# Substitutions in an antibody Fv against a DUF1573 domain

The target, from a Sphingobacteriaceae DUF1573 domain-containing protein: MKNIILIITFFTILSQQFPTLEFDKKIYDFKKIKPNTTVTATFKLTNKSNKVPLIIYSVSTTCGCTTAKAPKIIKPSQSDFIIIKFDSRGYNGLINKDIVVITNTKNEYDKLTIKGNVSN

The starting Fv: VH: QVQLQQPGAELVRPGASVKLSCKASGYTSDIYFMNWFKQRPDQGLEWIGRIMPIFGITHYNQKFKDKAILTVDRSSSTAYMQLSSLTSEDSAVYYCTRAEAGVNTITGMAYWGQGTSVTVSS VL: DVVMTQTPLSLPVSLGDQASISCRSSQTLDPFLSAFFLHWYLQKPGQSPKLLIYKASNRASGVPDRFSGSGSGTDFTLKISRVEAEDLGVYFCSQDLISSATFGGGTKLEIK

Backbone model:
Amino acid sequence: MKNIILIITFFTILSQQFPTLEFDKKIYDFKKIKPNTTVTATFKLTNKSNKVPLIIYSVSTTCGCTTAKAPKIIKPSQSDFIIIKFDSRGYNGLINKDIVVITNTKNEYDKLTIKGNVSN
Amino acid sequence: QVQLQQPGAELVRPGASVKLSCKASGYTSDIYFMNWFKQRPDQGLEWIGRIMPIFGITHYNQKFKDKAILTVDRSSSTAYMQLSSLTSEDSAVYYCTRAEAGVNTITGMAYWGQGTSVTVSS
Amino acid sequence: DVVMTQTPLSLPVSLGDQASISCRSSQTLDPFLSAFFLHWYLQKPGQSPKLLIYKASNRASGVPDRFSGSGSGTDFTLKISRVEAEDLGVYFCSQDLISSATFGGGTKLEIK
């Protein structure tokens, strides 16, 4: 942890290098979602840089119906996961929920989406 | 509830440096950005920069990169901004603000200090 | 460089009036994500700014429901359905990215 902080501070000041983040997918379709349940989507993230750590500053959802779990750091060339849970209580029909992932990449943010249809 | 405490005023001479403090109290996550803003009378808010204490990562407005240095002492929950080579144009109210980060957080700057009035005068 | 343009610069009202304040951002890559970074603040005389609306439309804790925010892309609006005396002050919009944060020039809401 201390070494990662020193490396990031040093290189971002001097070289302005950014990690590259690759997702296995940016949209997850649950298709049918049963009412009054929790469903889970998993997004694989890969840090394509072989030098610069990927730091995840924030994973933000649009409502309390959606929660996220994410790593703080993905080491160079490593992969990890963002896990999104959706609570279908109070929903009926089509849903489309966006998640914003904020990182130390050059573009700063990526959008992930979960979708589905809450029906019996 | 997070509270940010800043000293009320600083009187400094041209050419000097000043180190402004911002002490946080209350229960809080360690995943956040501490931001600094400049506000002169009848003017808007200028963002100076931010620091993420857990990683020591800083971002500066290019206008202020040779004027301001942001640091943090995590053991005392105190953020600092050092302003150097002060001129009359540096006379302003300086705010520290806290934006929560991490997972499932409210964005935006939810917590503001009361501001420190810096007067640069010979 | 992001520029946030607010209109009007001054908005005189009578108590009980509806008020509407516009904010335009110079940057639009994704209309949804622009709204996600768009926030509103109120600065009352002699006080520091306070968060009023976050993510374009969400009221901060303790903010009355007479305040509402809307918009997407480059164009955002703050509305006050019935102005009260405690609503007077300067309203700022902001676009808050990691590498930068930009505030609009402000809109002064005042009694005419």
């Amino acid at each position: 942890m201390k070494n990662i902080i020193l490396i990031i501070t040093f290189f971002t000041i001097l070289s302005q290098q950014f990690p590259t983040l690759e997702f296995d997918k940016k949209i997850y379709d649950f298709k049918k979602i049963k009412p009054n349940t929790t469903v889970t989507a998993t997004f694989k993230l890969t840090n394509k840089s072989n030098k610069v750590p990927l730091i995840i500053y924030s994973v933000s959802t649009t409502c309390g119906c959606t929660t996220a779990k994410a790593p703080k750091i993905i080491k160079p060339s490593q992969s990890d996961f963002i896990i999104i849970k959706f609570d279908s209580r109070g929903y009926n029909g089509l849903i489309n929920k966006d998640i914003v992932v904020i990182t130390n990449t050059k573009n700063e943010y990526d959008k992930l989406t979960i979708k589905g249809n809450v029906s019996n | 509830q997070v509270q940010l405490q800043q000293p009320g005023a600083e009187l400094v001479r041209p050419g000097a440096s000043v180190k402004l403090s911002c002490k946080a109290s209350g229960y809080t996550s360690d995943i956040y950005f501490m931001n600094w803003f400049k506000q002169r009378p009848d003017q808007g808010l200028e963002w100076i920069g931010r620091i993420m204490p857990i990683f020591g990562i800083t971002h500066y407005n290019q206008k202020f990169k040779d004027k301001a240095i942001l640091t943090v002492d995590r053991s005392s929950s105190t953020a600092y901004m050092q302003l150097s080579s002060l001129t009359s144009e540096d006379s302003a109210v300086y705010y520290c603000t806290r934006a929560e980060a991490g997972v499932n957080t409210i964005t935006g700057m939810a917590y503001w200090g009361q501001g420190t009035s810096v007067t640069v005068s010979s | 460089d992001v520029v946030m343009t607010q209109t009007p610069l001054s908005l005189p009202v009578s108590l009980g009036d509806q008020a509407s304040i516009s904010c335009r951002s110079s940057q639009t890559l994704d209309p949804f994500l622009s709204a996600f970074f768009l926030h509103w603040y109120l600065q009352k005389p002699g006080q520091s700014p306070k968060l009023l609306i976050y993510k374009a439309s969400n009221r901060a804790s303790g903010v009355p429901d007479r305040f509402s925010g809307s918009g997407s892309g480059t164009d955002f609006t703050l509305k006050i359905s019935r102005v009260e005396a405690e609503d007077l002050g300067v309203y700022f919009c902001s676009q808050d990215l990691i590498s930068s944060a930009t505030f609009g020039g402000g809109t002064k809401l005042e009694i005419k």

The site centres on target strand residues Tyr57 to Ser60, with Ile55, Ala68 and Ile73 facing the heavy chain and Val100, Ile102, Glu108, Tyr109 and Lys111 facing the light chain. CDR-H3 pairs its backbone with target Tyr57 and Val59.

Every structure and binding outcome here is predicted, with nothing measured. Numbering is sequential along each chain. Fv residues are marked heavy or light, and each mutant is built on the template, the best design so far.

## Light p.Asp30Ser and p.Phe36Leu

Put simply, this pair is predicted to make the Fv hold the target less tightly, so the template stays. Light Ser30 cannot keep the aspartate's salt bridge to target Lys111. Light Leu36 still lies against target Ser60 and Val100, but the pose shifts and heavy Gly102 loses hydrogen bonds to target Ser58 and Val59. Either the missing charge or the missing ring could be responsible.

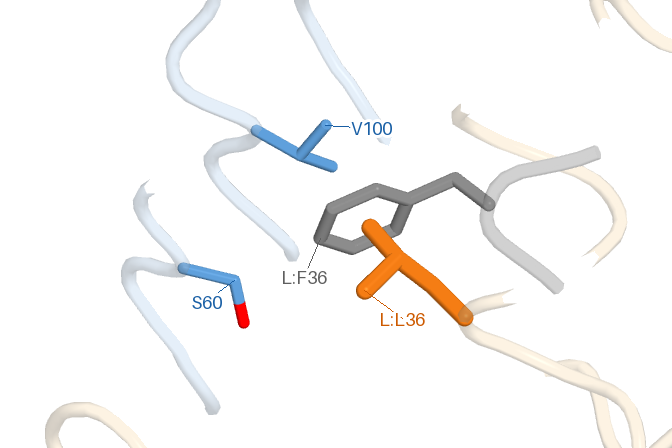
Light p.Phe36Leu with target Ser60 and Val100, showing the old side chain in gray, the new one in orange and the target residues in blue. In every panel, a dashed line is a polar contact in that particular model; the discussion ignores those that don't recur across predictions.

## Heavy p.Ile54Ser and p.Val103Thr

With these introduced, predicted affinity falls, and neither is kept. Heavy Ile54 only grazes target Lys72, so serine gives up little there. Heavy Thr103 loses valine's contact with target Ala68 and bonds to the backbone of target Val59, while heavy Gly102 loses its strand pairing. I suspect the more polar side chain lets CDR-H3 slip out of register.

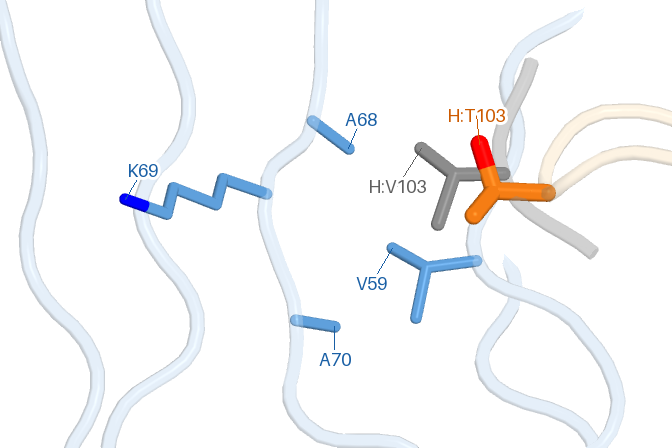
Heavy p.Val103Thr with target Val59, Ala68, Lys69 and Ala70.

## Heavy p.Ile54Leu and p.Asn104Arg

Between the template and this mutant, the better predicted binder is the template, by far. Heavy Asn104 hydrogen-bonds to the backbone of target Val59 and Ala68 and rests against Thr67. A long, charged arginine may not fit there, but the mutant has no reliable pose to check.

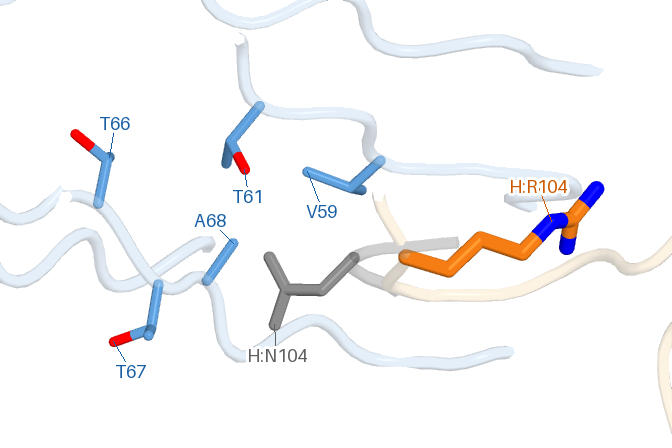
Heavy p.Asn104Arg with target Val59, Thr61, Thr67 and Ala68.

## Heavy p.Asp30Gly and p.Thr105Pro

This mutant gives a predicted affinity gain and becomes the template. Heavy position 30 has no lasting target contact either way. Heavy Pro105 settles against target Ser58, which threonine only brushes. Heavy Ile57 now reaches target Ile55, and heavy Asn104 replaces light Lys55 in bonding to the target Thr61 backbone. Proline may stiffen the loop in a useful shape, though its effect is not isolated.

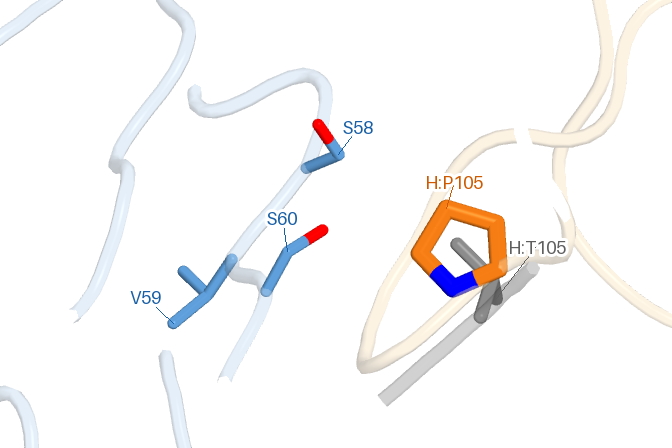
Heavy p.Thr105Pro with target Ser58, Val59 and Ser60.

## Heavy p.Ile57Arg and p.His59Tyr

The way I see it, this pair is a gain for modelled binding, and both carry forward. Heavy Tyr59 hydrogen-bonds to target Tyr57, which the shorter histidine hardly reaches. Heavy Arg57 trades isoleucine's packing against target Ile55 for glancing contact with target Tyr57 and Asn104. The new bond plausibly outweighs that loss.

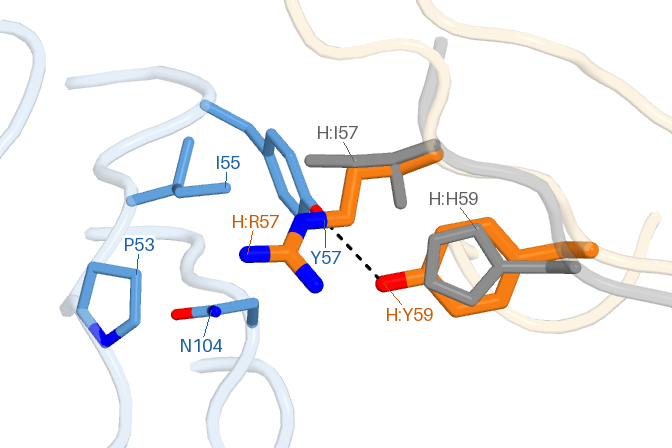
Heavy p.Ile57Arg and p.His59Tyr with target Pro53, Ile55, Tyr57 and Asn104.

## Heavy p.Phe55Glu and p.Ile106Tyr

With these substitutions, predicted binding weakens sharply, and the template stands. Heavy Phe55 covers target Ile55 and Ile73, a greasy patch that should suit a carboxylate poorly. Heavy Ile106 has no persistent contact, although tyrosine could crowd the loop. No dependable pose emerges to separate these explanations.

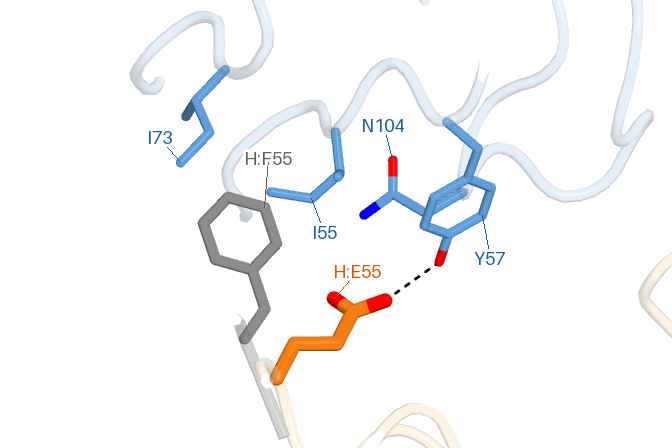
Heavy p.Phe55Glu with target Ile55, Tyr57, Ile73 and Asn104.

## Heavy p.Gly102Phe and light p.Phe37Glu

Put simply, this mutant is expected to bind far less tightly, and it is dropped. Its placement is uncertain, so I can only reason from the template. Heavy Gly102 pairs closely with the backbone of target Tyr57 and Val59, probably leaving little room for a ring. Light Glu37 puts a charge where phenylalanine covers target Ile102 and Tyr109.

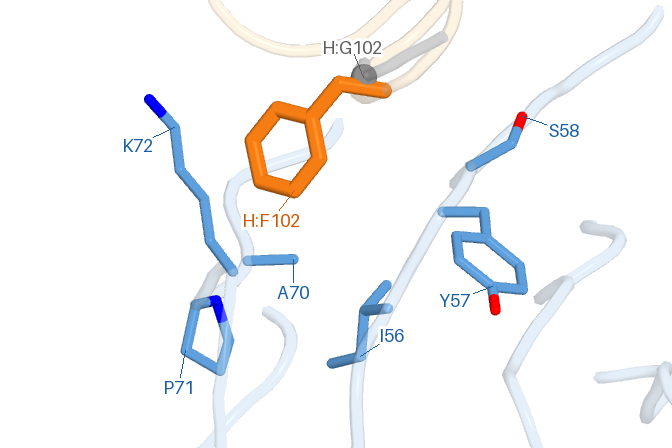
Heavy p.Gly102Phe with target Ile56, Tyr57, Ser58 and Ala70.

## Heavy p.Arg57Met and light p.Leu33Lys

Once these go in, computed affinity falls steeply, so neither stays. Heavy Met57 gains packing against target Ile55, which arginine lacks. Light Lys33 keeps leucine's contact with target Tyr109 but loses Val100, and neighbouring light Phe32 comes away from target Thr62 and Asp98. A charge on this hydrophobic face looks like the larger problem.

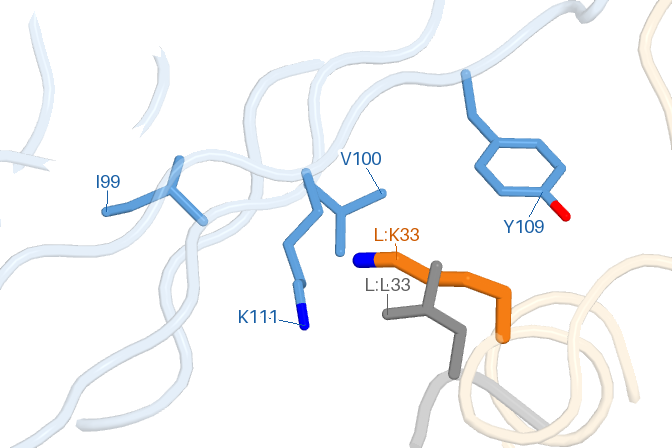
Light p.Leu33Lys with target Ile99, Val100, Tyr109 and Lys111.

## Heavy p.Arg57Tyr and p.Gly102Pro

Of the two, template and mutant, the template is predicted to bind much better. Tyrosine at heavy 57 improves on arginine's faint contacts by lying against target Ile55 and Asn104. However, heavy Pro102 loses glycine's strand pairing, heavy Val103 leaves target Ala68, and heavy Asn104 loses bonds to target Val59 and Thr61. Proline has no backbone NH and restricts backbone angles, which likely explains the disruption.

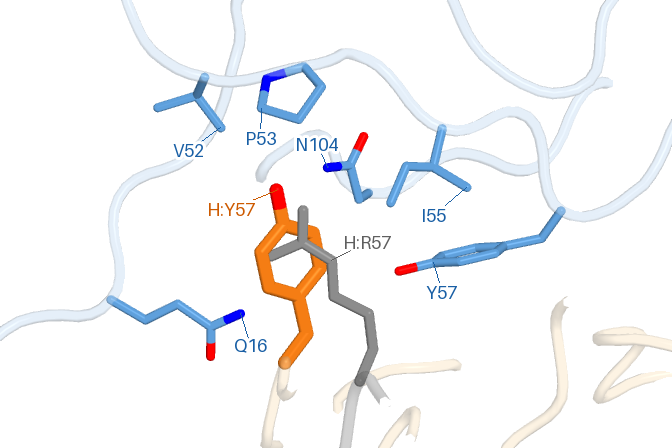
Heavy p.Arg57Tyr with target Pro53, Ile55, Tyr57 and Asn104.

## Heavy p.Phe33Leu and light p.Ser99Asn

This pair gives a large predicted affinity loss and is set aside. In the template, heavy Phe33 sits against target Tyr57 and light Ser99 hydrogen-bonds to target Glu108. Leucine lacks the flat aromatic face, and asparagine changes the donor's reach. Without a trustworthy pose, I cannot say which matters more.

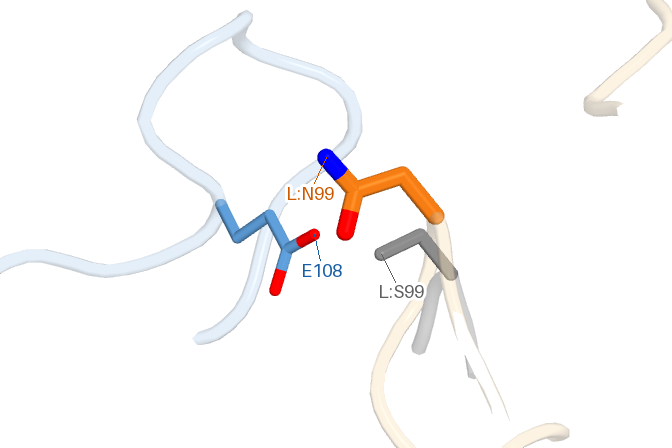
Light p.Ser99Asn with target Glu108.

## Heavy p.Phe33Arg and light p.Phe37Tyr

As I read the prediction, this is a major loss for binding, and the template is unchanged. Heavy Arg33 loses the ring's contact with target Tyr57, the pose moves, and the heavy Tyr59 hydrogen bond disappears. Light Tyr37 merely skims target Tyr109, whereas phenylalanine covers both it and Ile102. The added hydroxyl may be unwelcome, or the ring may simply be displaced as the Fv moves.

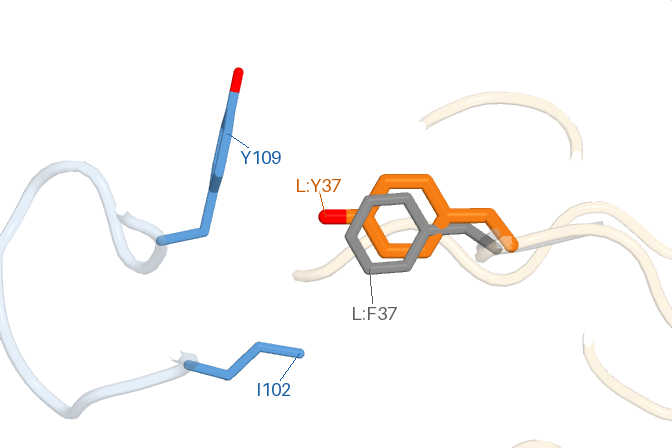
Light p.Phe37Tyr with target Ile102 and Tyr109.

## Light p.Phe32Val and p.Ile98Asp

With this pair, modelled binding weakens greatly, and both are discarded. Light Phe32 spans target Thr62, Asp98 and Lys111, probably too wide a reach for valine. Light Ile98 contacts target Tyr57 and Ile102 and bonds through its backbone to Glu108, which an aspartate could repel. The mutant yields no convincing pose to confirm either idea.

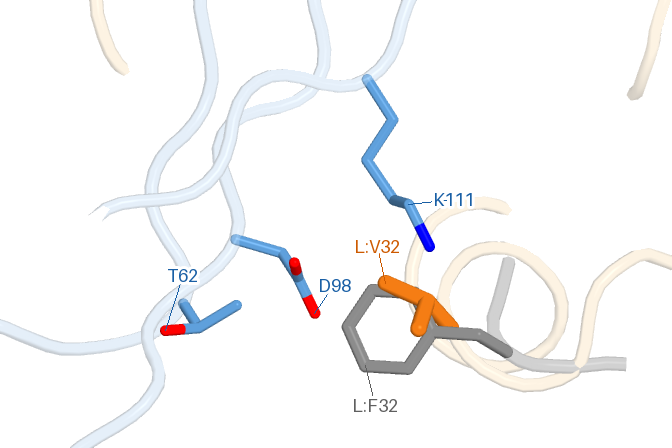
Light p.Phe32Val with target Thr62, Asp98 and Lys111.

## Heavy p.Ile54Arg and light p.Leu97Ile

Put simply, these are predicted to loosen binding a great deal, so the template remains. Heavy Arg54 grazes target Ile73 from a position with no stable contact in the template, and light 97 only brushes target Glu108 before and after. Yet heavy Gly102 loses its strand pairing and heavy Val103 leaves target Ala68. The local contacts do not explain this.

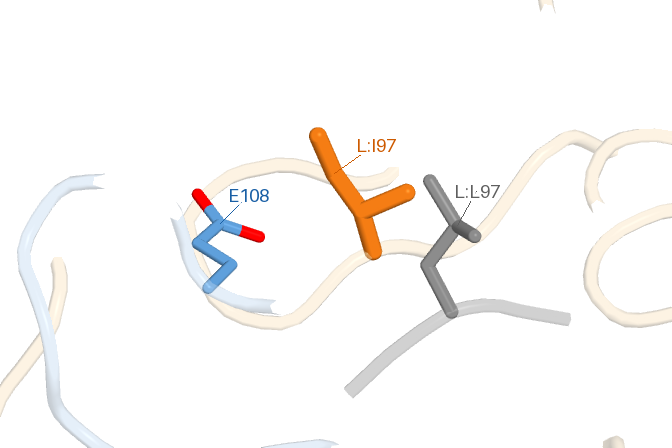
Light p.Leu97Ile with target Glu108.

## Heavy p.Val103Ile and light p.Phe36Tyr

With these introduced, predicted affinity rises, and the mutant becomes the template. Heavy Ile103 keeps valine's contact with target Ala68 and extends to Val59. Light Tyr36 retains the ring's packing against target Ser60 and Val100, adds Ile102, and hydrogen-bonds to Ser60. Both modestly enlarge a side chain that already fits, and either could drive the gain.

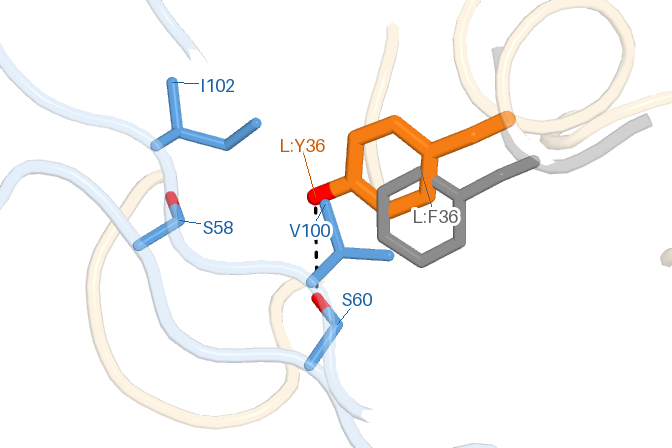
Light p.Phe36Tyr with target Ser58, Ser60, Val100 and Ile102.

## Heavy p.Ala101Glu and light p.Phe32Asn

Between this mutant and the template, the template is the better predicted binder and is kept. Heavy Glu101 loses alanine's faint contact with target Tyr57 and Ser58. Light Asn32 only grazes target Asp98 and Lys111, where phenylalanine covers those plus Thr62 and Val100. The pose shifts, and although light Tyr36 finds new contacts, heavy Gly102 comes unpaired. Losing the ring may remove a brace for the whole interface.

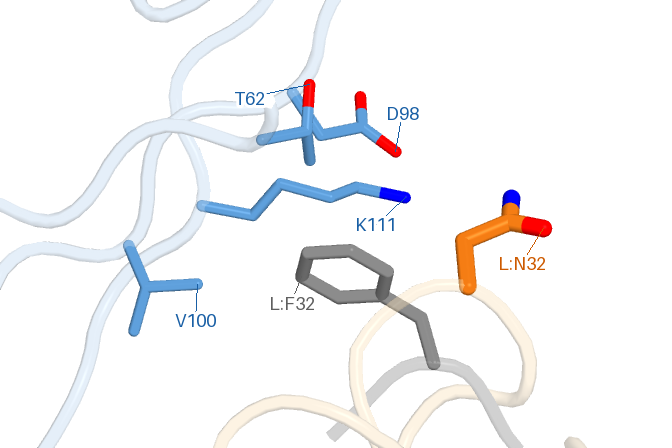
Light p.Phe32Asn with target Thr62, Asp98, Val100 and Lys111.

## The resulting Fv

The best design overall: VH: QVQLQQPGAELVRPGASVKLSCKASGYTSGIYFMNWFKQRPDQGLEWIGRIMPIFGRTYYNQKFKDKAILTVDRSSSTAYMQLSSLTSEDSAVYYCTRAEAGINPITGMAYWGQGTSVTVSS VL: DVVMTQTPLSLPVSLGDQASISCRSSQTLDPFLSAYFLHWYLQKPGQSPKLLIYKASNRASGVPDRFSGSGSGTDFTLKISRVEAEDLGVYFCSQDLISSATFGGGTKLEIK

It carries heavy p.Asp30Gly, p.Ile57Arg, p.His59Tyr, p.Val103Ile and p.Thr105Pro, plus light p.Phe36Tyr. It is predicted to bind far better than the starting Fv, with a confidently modelled interface in which heavy Arg57 also bonds to the backbone of target Gln17.

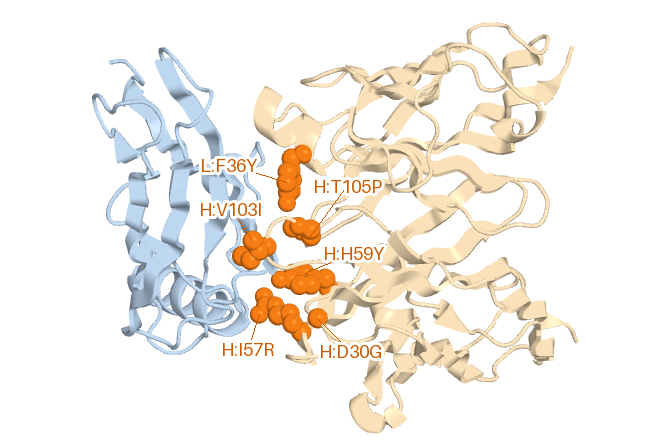
The final complex, with the target in pale blue, the Fv in pale orange and side chains that differ from the start as orange spheres.

## What this target wants

The substitutions come in pairs, so preferences at single positions are inferences. The predictions favor a CDR-H3 that pairs with the backbone of target Tyr57 and Val59. That suggests glycine at heavy 102, a branched hydrophobe such as isoleucine at 103, asparagine at 104 and proline at 105.

Around that loop, they favor aromatic and aliphatic cover. Heavy Phe33, Met52 and Phe55 lie over the patch formed by target Ile55, Tyr57 and Ile73, while light Phe32, Leu33, Phe37 and Ile98 cover the face around target Val100, Ile102 and Tyr109. Hydroxyls suit positions with a partner: heavy Tyr59 with target Tyr57, light Tyr36 with target Ser60, and light Ser99 with target Glu108.

The predictions argue against charges at the hydrophobic positions, smaller replacements for the contacting rings, and bulk or proline at heavy 102. They also disfavor mutants that pick up new contacts while losing the strand pairing at heavy Gly102.